# Designing a minibinder against TsaE

The target is the tRNA threonylcarbamoyladenosine biosynthesis protein TsaE from the Bacteroidota/Chlorobiota group.

Target sequence: MDTLRTHSETETIQAGRQFALQLKPGDIVACYGELGSGKTRFIKGICEALGVREHVASPTFTIMNVYSAGSTPVYHFDLYRIASYSELDELGFEEYALDDGICLIEWAEKADEVLPRERYEVRFQLGASEQERELSISRLYGVAA

Starting binder sequence: LRIEIDPDGYARLRLPDGSPFLRFAVEDVDDDDRDALAELIRLAEALGGDAEDDPAFRRLQLRLQRRFARRIRRRIRREAR

Modelled complex:
Amino acid sequence: MDTLRTHSETETIQAGRQFALQLKPGDIVACYGELGSGKTRFIKGICEALGVREHVASPTFTIMNVYSAGSTPVYHFDLYRIASYSELDELGFEEYALDDGICLIEWAEKADEVLPRERYEVRFQLGASEQERELSISRLYGVAA
Amino acid sequence: LRIEIDPDGYARLRLPDGSPFLRFAVEDVDDDDRDALAELIRLAEALGGDAEDDPAFRRLQLRLQRRFARRIRRRIRREAR
Repeated sequence: MDTLRTHSETETIQAGRQFALQLKPGDIVACYGELGSGKTRFIKGICEALGVREHVASPTFTIMNVYSAGSTPVYHFDLYRIASYSELDELGFEEYALDDGICLIEWAEKADEVLPRERYEVRFQLGASEQERELSISRLYGVAA
Repeated sequence: LRIEIDPDGYARLRLPDGSPFLRFAVEDVDDDDRDALAELIRLAEALGGDAEDDPAFRRLQLRLQRRFARRIRRRIRREAR
């Protein structure tokens, strides 16, 4: 739906801050893109705009971090190391995805079968230059195409 | 294996290669959690760098992370009242 380009990590963080203005409790942000494509920087910007004070880093090995945005929990997932749906179930992933907090997911393709249809999707691509990233942001609604 | 506690009361456990594998609020740990943490630490020490790929370590890690995440969520919502 919307496409934007960023030319530095700082710009990608700023894009996350701006994007967060539309987020409400219960929203899901599914991020897709290769390692180093800007997913964590975008999520850092979102968390900053939501008032998260905790240190925001990709939970690649912890799989999940929970942050506080006032009264709203923010669930930050990195599913890169998830090998099976059984591991998602052990983590209780669906419990948090269906919660009325805000869910921010890196490597969201690992949860494709269980993600609610109503979600934001953000796709990150490397740009023409070394620091350039291209972000494609769309909102999915509840009827499968 | 290292334990780091940040200023807001969260602990991180790290494998010898520096990779964090568990994050929790120190005040949320009960006696049952201590037993599970001790087992996870024992596995981490026995397996070294192979721990993050071991299925038994992984299941215990994920179950503990789920429990701690529930407690953090509960605290966040309690403090909003």

All structures and binding effects described here are computed predictions, and none has been measured.

## Helix 3 and its neighbours

Step 1 mutates the binder's Glu52 to Leu and Arg77 to Glu, which pushes predicted binding downward. In helix 2, Leu52 still lies against target Phe61, but trades a salt bridge with target Arg81 for a backbone hydrogen bond. In helix 3, Arg77 packs on target Pro73 and pairs with target Asp99, whereas Glu77 brings a negative charge beside that aspartate. Lost attraction and new repulsion could both contribute. The starting design remains the parent sequence, the best so far, on which the next step builds.

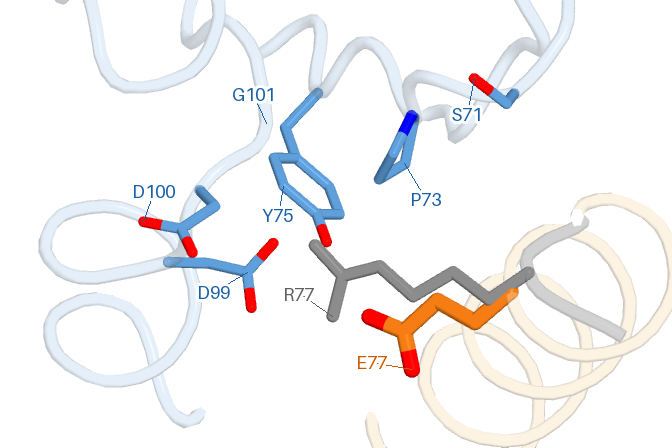
Arg77 to Glu near target Pro73, Asp99 and Asp100, with the old side chain gray, the new one orange and target residues blue. In every panel, a dashed line is a polar contact in that particular model; the discussion ignores those that don't recur across predictions.

In step 2, due to Arg59 to His and Ala69 to Gly, the modelled interaction is reinforced. Both sit in helix 3. Arg59 only grazes target Glu90, while His59 hydrogen-bonds to it. Gly69 gives up alanine's packing on target Met64 and Tyr96, perhaps letting the helix settle differently: binder Leu15 and Phe21 now reach target Phe61, and binder Arg58 packs on target Glu87. The credit cannot be divided, and both mutations enter the parent sequence.

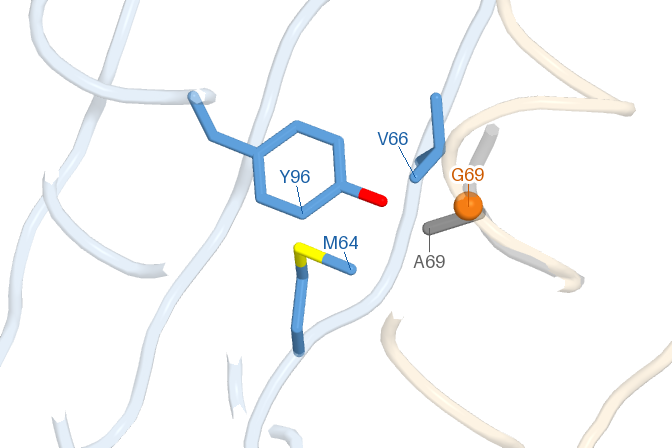
Ala69 to Gly beside target Met64, Val66 and Tyr96.

Step 3 makes Arg70 to Tyr and Arg73 to Lys, after which the modelled interface is plausibly far less stable. In the parent sequence, both helix 3 arginines form salt bridges with target Glu95, and Arg73 also pairs with target Asp99. The variant cannot be placed reliably, so its contacts are unknown. Tyrosine's lack of charge is a possible cause at this acidic patch. Neither mutation is kept.

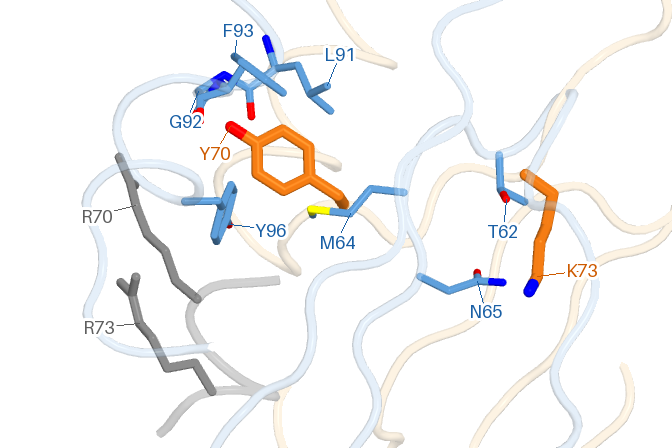
Arg70 to Tyr and Arg73 to Lys, laid onto the earlier design's pose, with target Met64, Leu91 and Tyr96.

If Ala25 to Gly is introduced, as in step 4, the predicted verdict for binding is little change. Neither residue holds a steady target contact from this spot in strand 3. Elsewhere, binder Asp8 and Tyr10 meet target Glu54 while binder Leu15 and Phe21 leave target Phe61, an exchange that may even out. Ala25 stays.

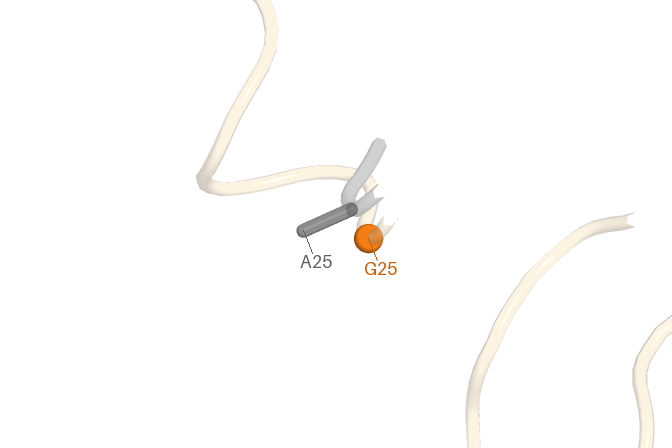
Ala25 to Gly, with no target residue close enough to draw.

The step 5 variant, His59 to Ser with Arg73 to Ala, is seemingly no different as a binder in the model. Serine's hydroxyl preserves the hydrogen bond to target Glu90. Ala73 gives up the salt bridges to target Glu95 and Asp99, but packs on target Pro73 and Tyr75, so a charge here appears dispensable. The parent sequence is unchanged.

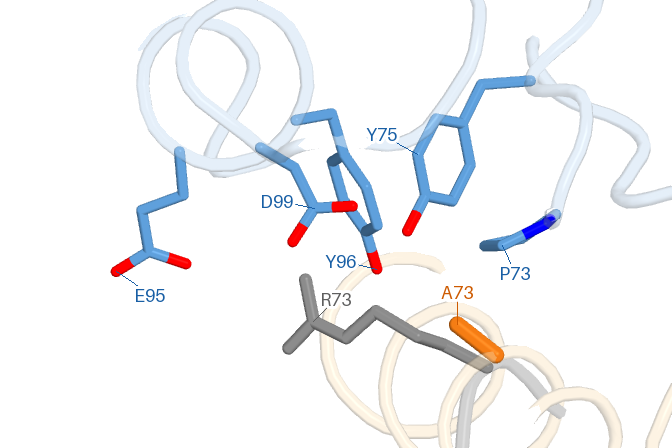
Arg73 to Ala among target Pro73, Tyr75, Glu95 and Asp99.

## Around target Phe61 and Val66

Step 6, Arg23 to Asp with Glu52 to Gln, moves predicted binding essentially nowhere. Arg23, in strand 3, only brushes target Glu54, Asn65 and Val66, and Asp23 has no lasting contact. Gln52 keeps the packing on target Phe61 and Arg81, replacing the salt bridge with hydrogen bonding. A neutral polar side chain thus seems adequate here, though the pair is not adopted.

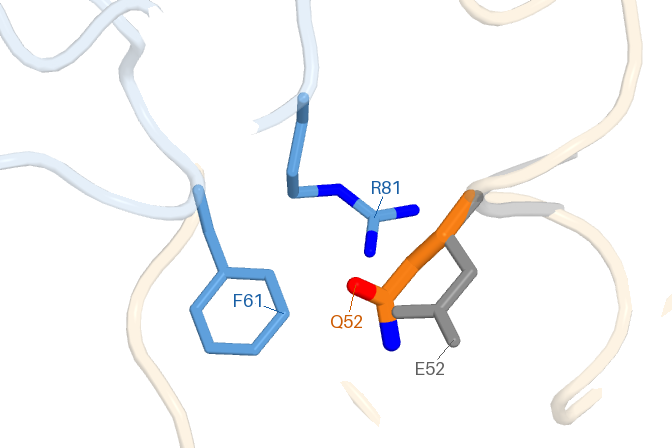
Glu52 to Gln beside target Phe61 and Arg81.

In step 7, due to Phe21 to Gln and Arg77 to Ser, the computed interaction is severely undermined. In the parent sequence, Phe21 in strand 3 rests on target Phe61, and Arg77 pairs with target Asp99 and Asp100. The replacements offer neither an aromatic ring nor a positive charge, and no dependable binding arrangement emerges. Either loss could be responsible, although this second setback involving Arg77 suggests that its charge matters. Both mutations are discarded.

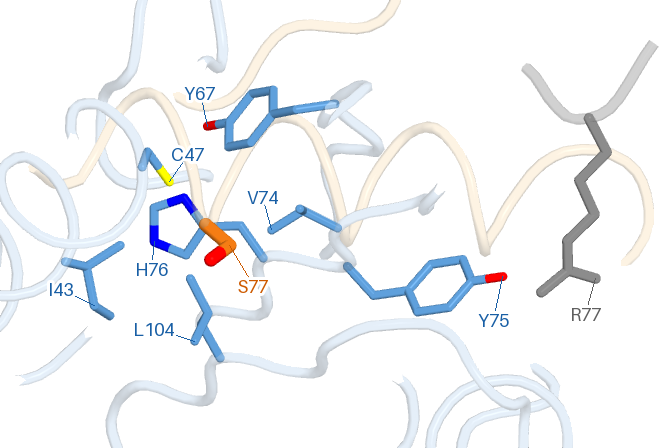
Arg77 to Ser, laid onto the earlier design's pose, with target Tyr67, Val74, Tyr75 and His76.

Step 8 makes Ser19 to Arg, and the modelled interface is plausibly more stable. This loop position only skims target Phe61, both before and after, so the contacts do not explain the gain. Extra positive charge might suit the largely acidic binding site. The mutation stands alone and so earns the credit, and Arg19 joins the parent sequence.

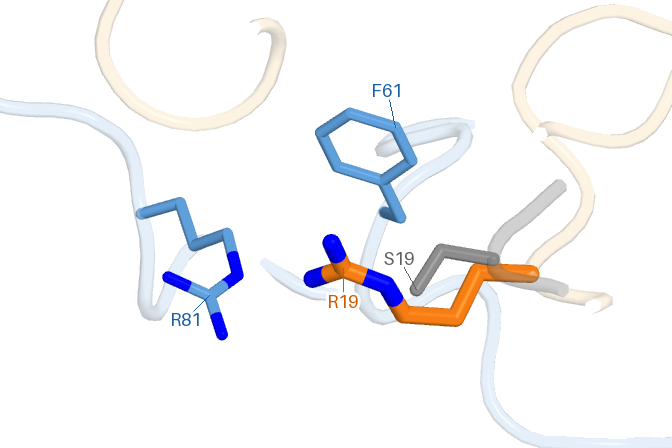
Ser19 to Arg near target Phe61 and Arg81.

If Arg23 to Thr and Gly69 to Glu are introduced, as in step 9, the predicted verdict is severe impairment. Arg23 now hydrogen-bonds to the backbone of target Val66, which the shorter threonine may not reach. Gly69 faces target Met64, Val66 and Tyr96, a hydrophobic surface where burying a carboxylate would be costly. These remain inferences, since the variant finds no trustworthy placement. The parent sequence stands.

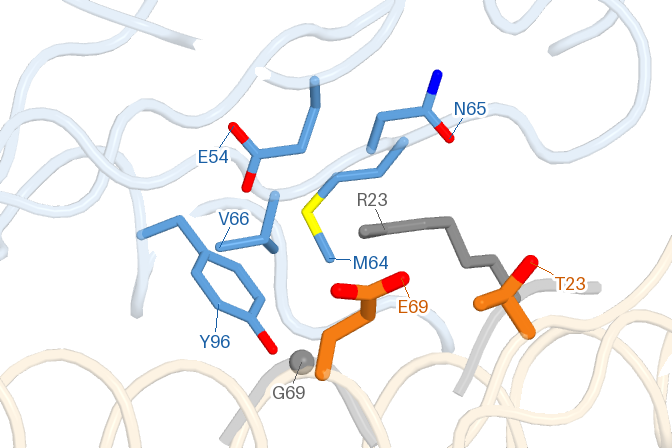
Gly69 to Glu and Arg23 to Thr, with target Met64, Asn65, Val66 and Tyr96.

## The helical face and outlying positions

The step 10 variant, Glu39 to Arg with Arg73 to Ala, is seemingly a stronger binder in the model. Ala73 again exchanges salt bridges for packing on target Pro73 and Tyr75, while binder Arg70 shifts its packing from target Glu95 to Tyr96. Position 39, in helix 1, has no steady target contact either way, though its charge reversal could help at a distance. Ala73 brought no net gain with different companions in step 5, so its share is uncertain. Both mutations are carried forward.

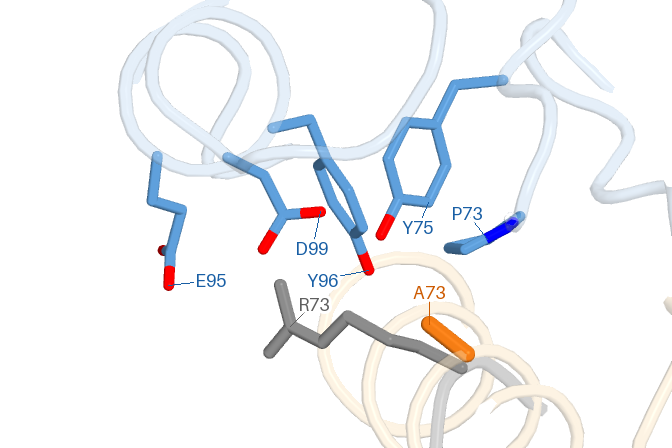
Arg73 to Ala with target Pro73, Tyr75, Glu95, Tyr96 and Asp99.

Step 11, Ala56 to Glu with Gln65 to Asn, leaves predicted binding basically level. Both lie in helix 3, where position 56 stays clear of the target. Gln65 hydrogen-bonds to the backbone of target Thr62 and Met64, and the shorter asparagine reaches only Thr62. New packing of binder Arg58 on target Arg81 may compensate. Neither mutation is retained.

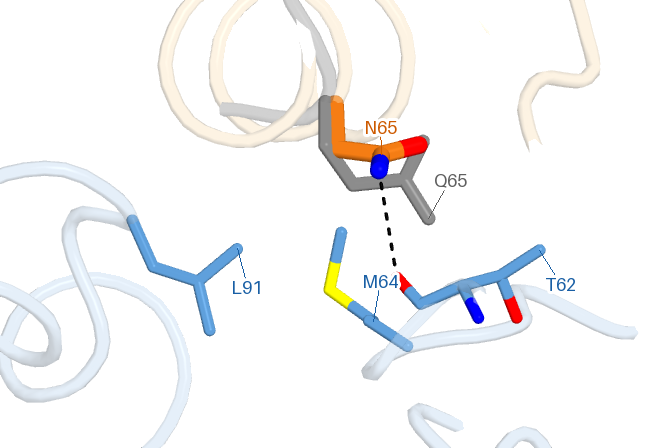
Gln65 to Asn beside target Thr62, Met64 and Leu91.

In step 12, due to Gly69 to Ser and Ala80 to Val, the predicted interaction is undermined. Ser69 packs on target Met64, and Val80, in the terminal loop, on target Ser71, where the smaller residues hardly touch. Meanwhile, binder Gln65 loses its hydrogen bonds to the target backbone, and binder Glu52 its backbone hydrogen bond to target Arg81. Added bulk may nudge the helix out of position. The parent sequence is kept.

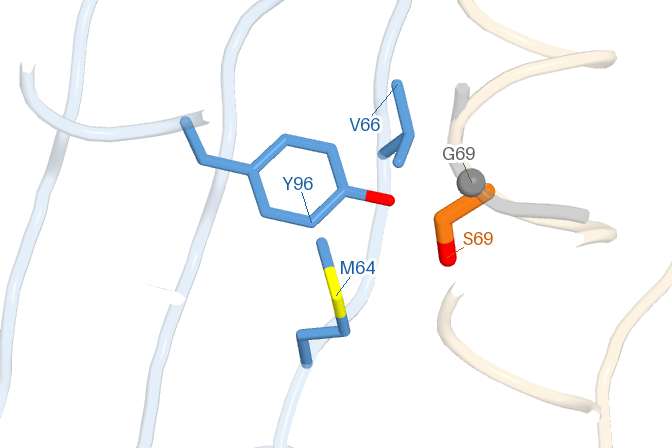
Gly69 to Ser facing target Met64, Val66 and Tyr96.

Step 13 makes Glu27 to Ala and Asp31 to Glu, and the modelled interface is plausibly as stable as before. These positions, in a loop and helix 1 respectively, have no steady target contact in either form. Binder Arg70 regains packing on target Glu95 without evident benefit, and the mutations are set aside.

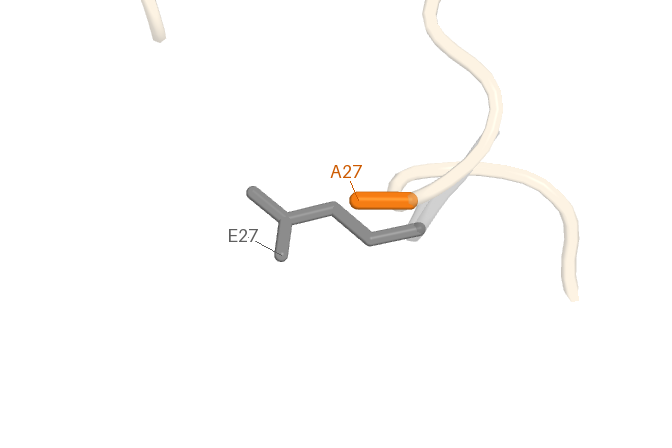
Glu27 to Ala, with no target residue within drawing range.

If Gln65 to Asn and Ile72 to Leu are introduced, as in step 14, the computed verdict for binding is impairment. Asn65 again keeps only target Thr62 as a hydrogen-bond partner. Leu72, in helix 3, packs on target Val66 just as isoleucine does. Since Asn65 is tolerated in step 11, leucine's different branching may fit less well, but the contacts do not show this. Both mutations are dropped.

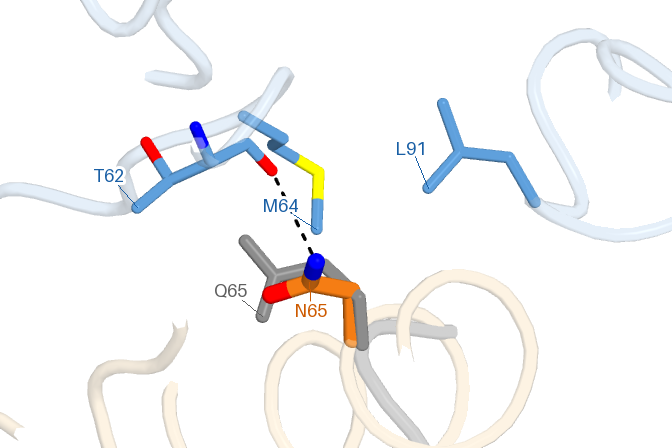
Gln65 to Asn with target Thr62, Met64 and Leu91.

The step 15 variant, Arg42 to Ala, is expected to bind about as well as the parent sequence. Neither side chain engages the target from helix 1. Removing this positive charge has little effect, which cautions against explaining the earlier gains by net charge alone. Arg42 stays.

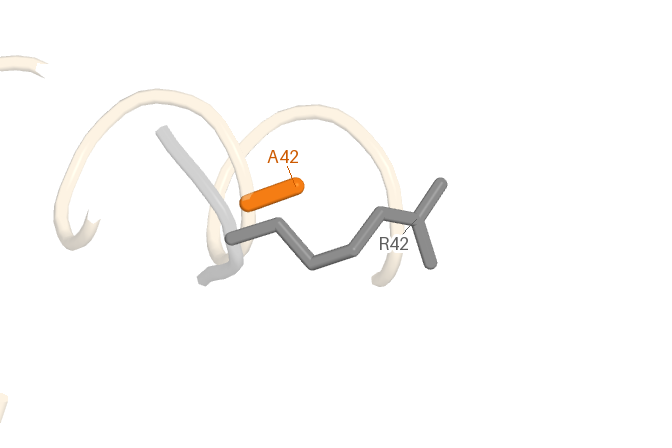
Arg42 to Ala, with no target residue near enough to show.

## Helix 3 against the target's strands and helices

Step 16, Gly69 to Leu with Ala80 to Val, pushes predicted binding downward. Leu69 packs on target Met64 and Val66, Val80 makes no steady contact, and binder Asp8 comes near the like-charged target Glu54. Even a hydrophobic residue may be unwelcome where the helix passes so close, although Val80, shared with step 12, could also be at fault. Neither is adopted.

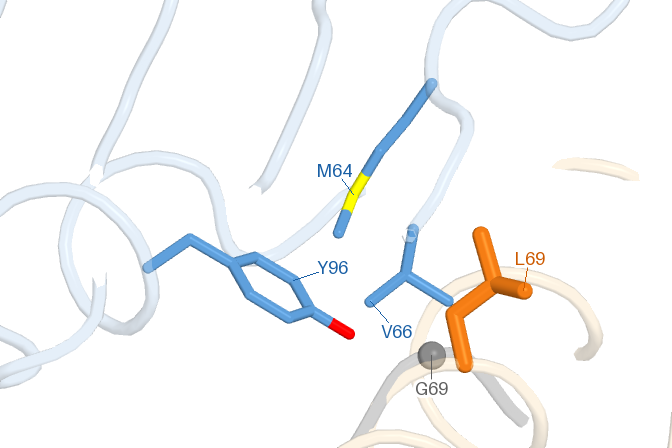
Gly69 to Leu among target Met64, Val66 and Tyr96.

In step 17, due to Ala51 to Trp and Arg58 to Lys, the modelled interaction is weakened. Lys58, in helix 3, preserves the salt bridge with target Glu87 and the hydrogen bond to the backbone of target Arg81. Trp51, in helix 2, loses alanine's light touch on target Phe61. Binder Arg19 now packs on that ring, but binder Phe57 leaves it and binder Pro20 leaves target Thr62. The bulky tryptophan may disturb this region, and the parent sequence stands.

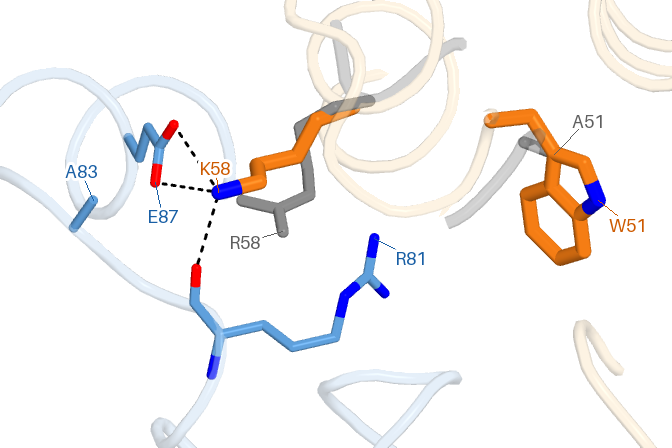
Arg58 to Lys and Ala51 to Trp, with target Arg81, Ala83 and Glu87.

Step 18 makes Arg66 to Phe and Ile76 to Leu, both in helix 3, and the modelled interface is plausibly less stable. Phe66 nestles among hydrophobic target residues, including Ile63, Met64, Phe77 and Phe93, but forfeits arginine's salt bridge with target Glu95 and hydrogen bond to the backbone of target Asp89. Leu76 keeps target Ser68 and Pro73 but loses Ser71 and Thr72, and binder His59 releases target Glu90. The new packing apparently cannot repay these losses, and both mutations are rejected.

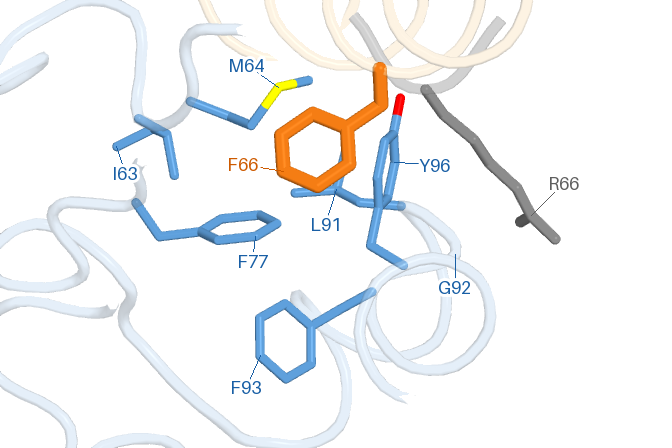
Arg66 to Phe among target Ile63, Met64, Phe77, Leu91, Phe93 and Tyr96.

## What the target wants from a binder

The best design comes from step 10 and carries Ser19 to Arg, Glu39 to Arg, Arg59 to His, Ala69 to Gly and Arg73 to Ala. It is predicted to bind far better than the starting design, with a confidently modelled interface.

Final binder sequence: LRIEIDPDGYARLRLPDGRPFLRFAVEDVDDDDRDALARLIRLAEALGGDAEDDPAFRHLQLRLQRRFGRRIARRIRREAR

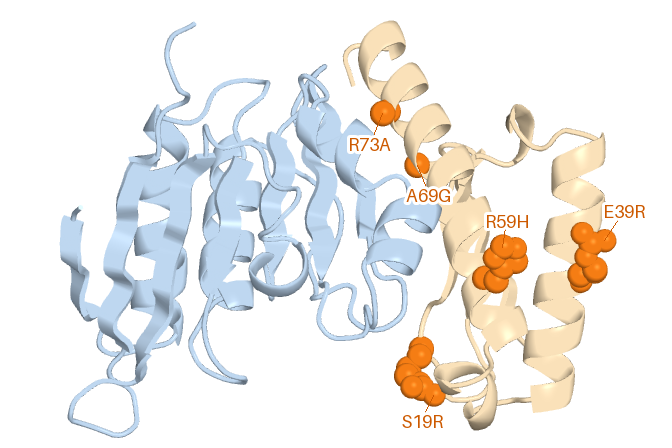
The whole final complex, with the target pale blue, the binder pale orange and side chains that differ from the start as orange spheres.

The predictions favor a helix that meets the target's acidic residues with well-placed positive charges: binder Arg58 at target Glu87, binder Arg66 and Arg70 at target Glu95, and binder Arg77 at target Asp99 and Asp100. They also favor hydrogen bonding from binder His59 to target Glu90, and from binder Arg23, Gln61 and Gln65 to the target backbone.

Hydrophobic packing completes the modelled interface. Binder Leu15, Phe21 and Phe57 gather at target Phe61, with a polar residue at binder position 52 and the favorable Arg19 nearby. Binder Leu62, Ile72 and Ile76 meet target Leu91, Val66 and Pro73 respectively. Glycine is preferred at binder position 69, and alanine suffices at 73.

The predictions discourage an acid at binder position 77, bulk at 51, 69 or 80, and aromatic replacements for Arg66 or Arg70. Because these mutations are all tested in pairs, each individual warning remains an inference.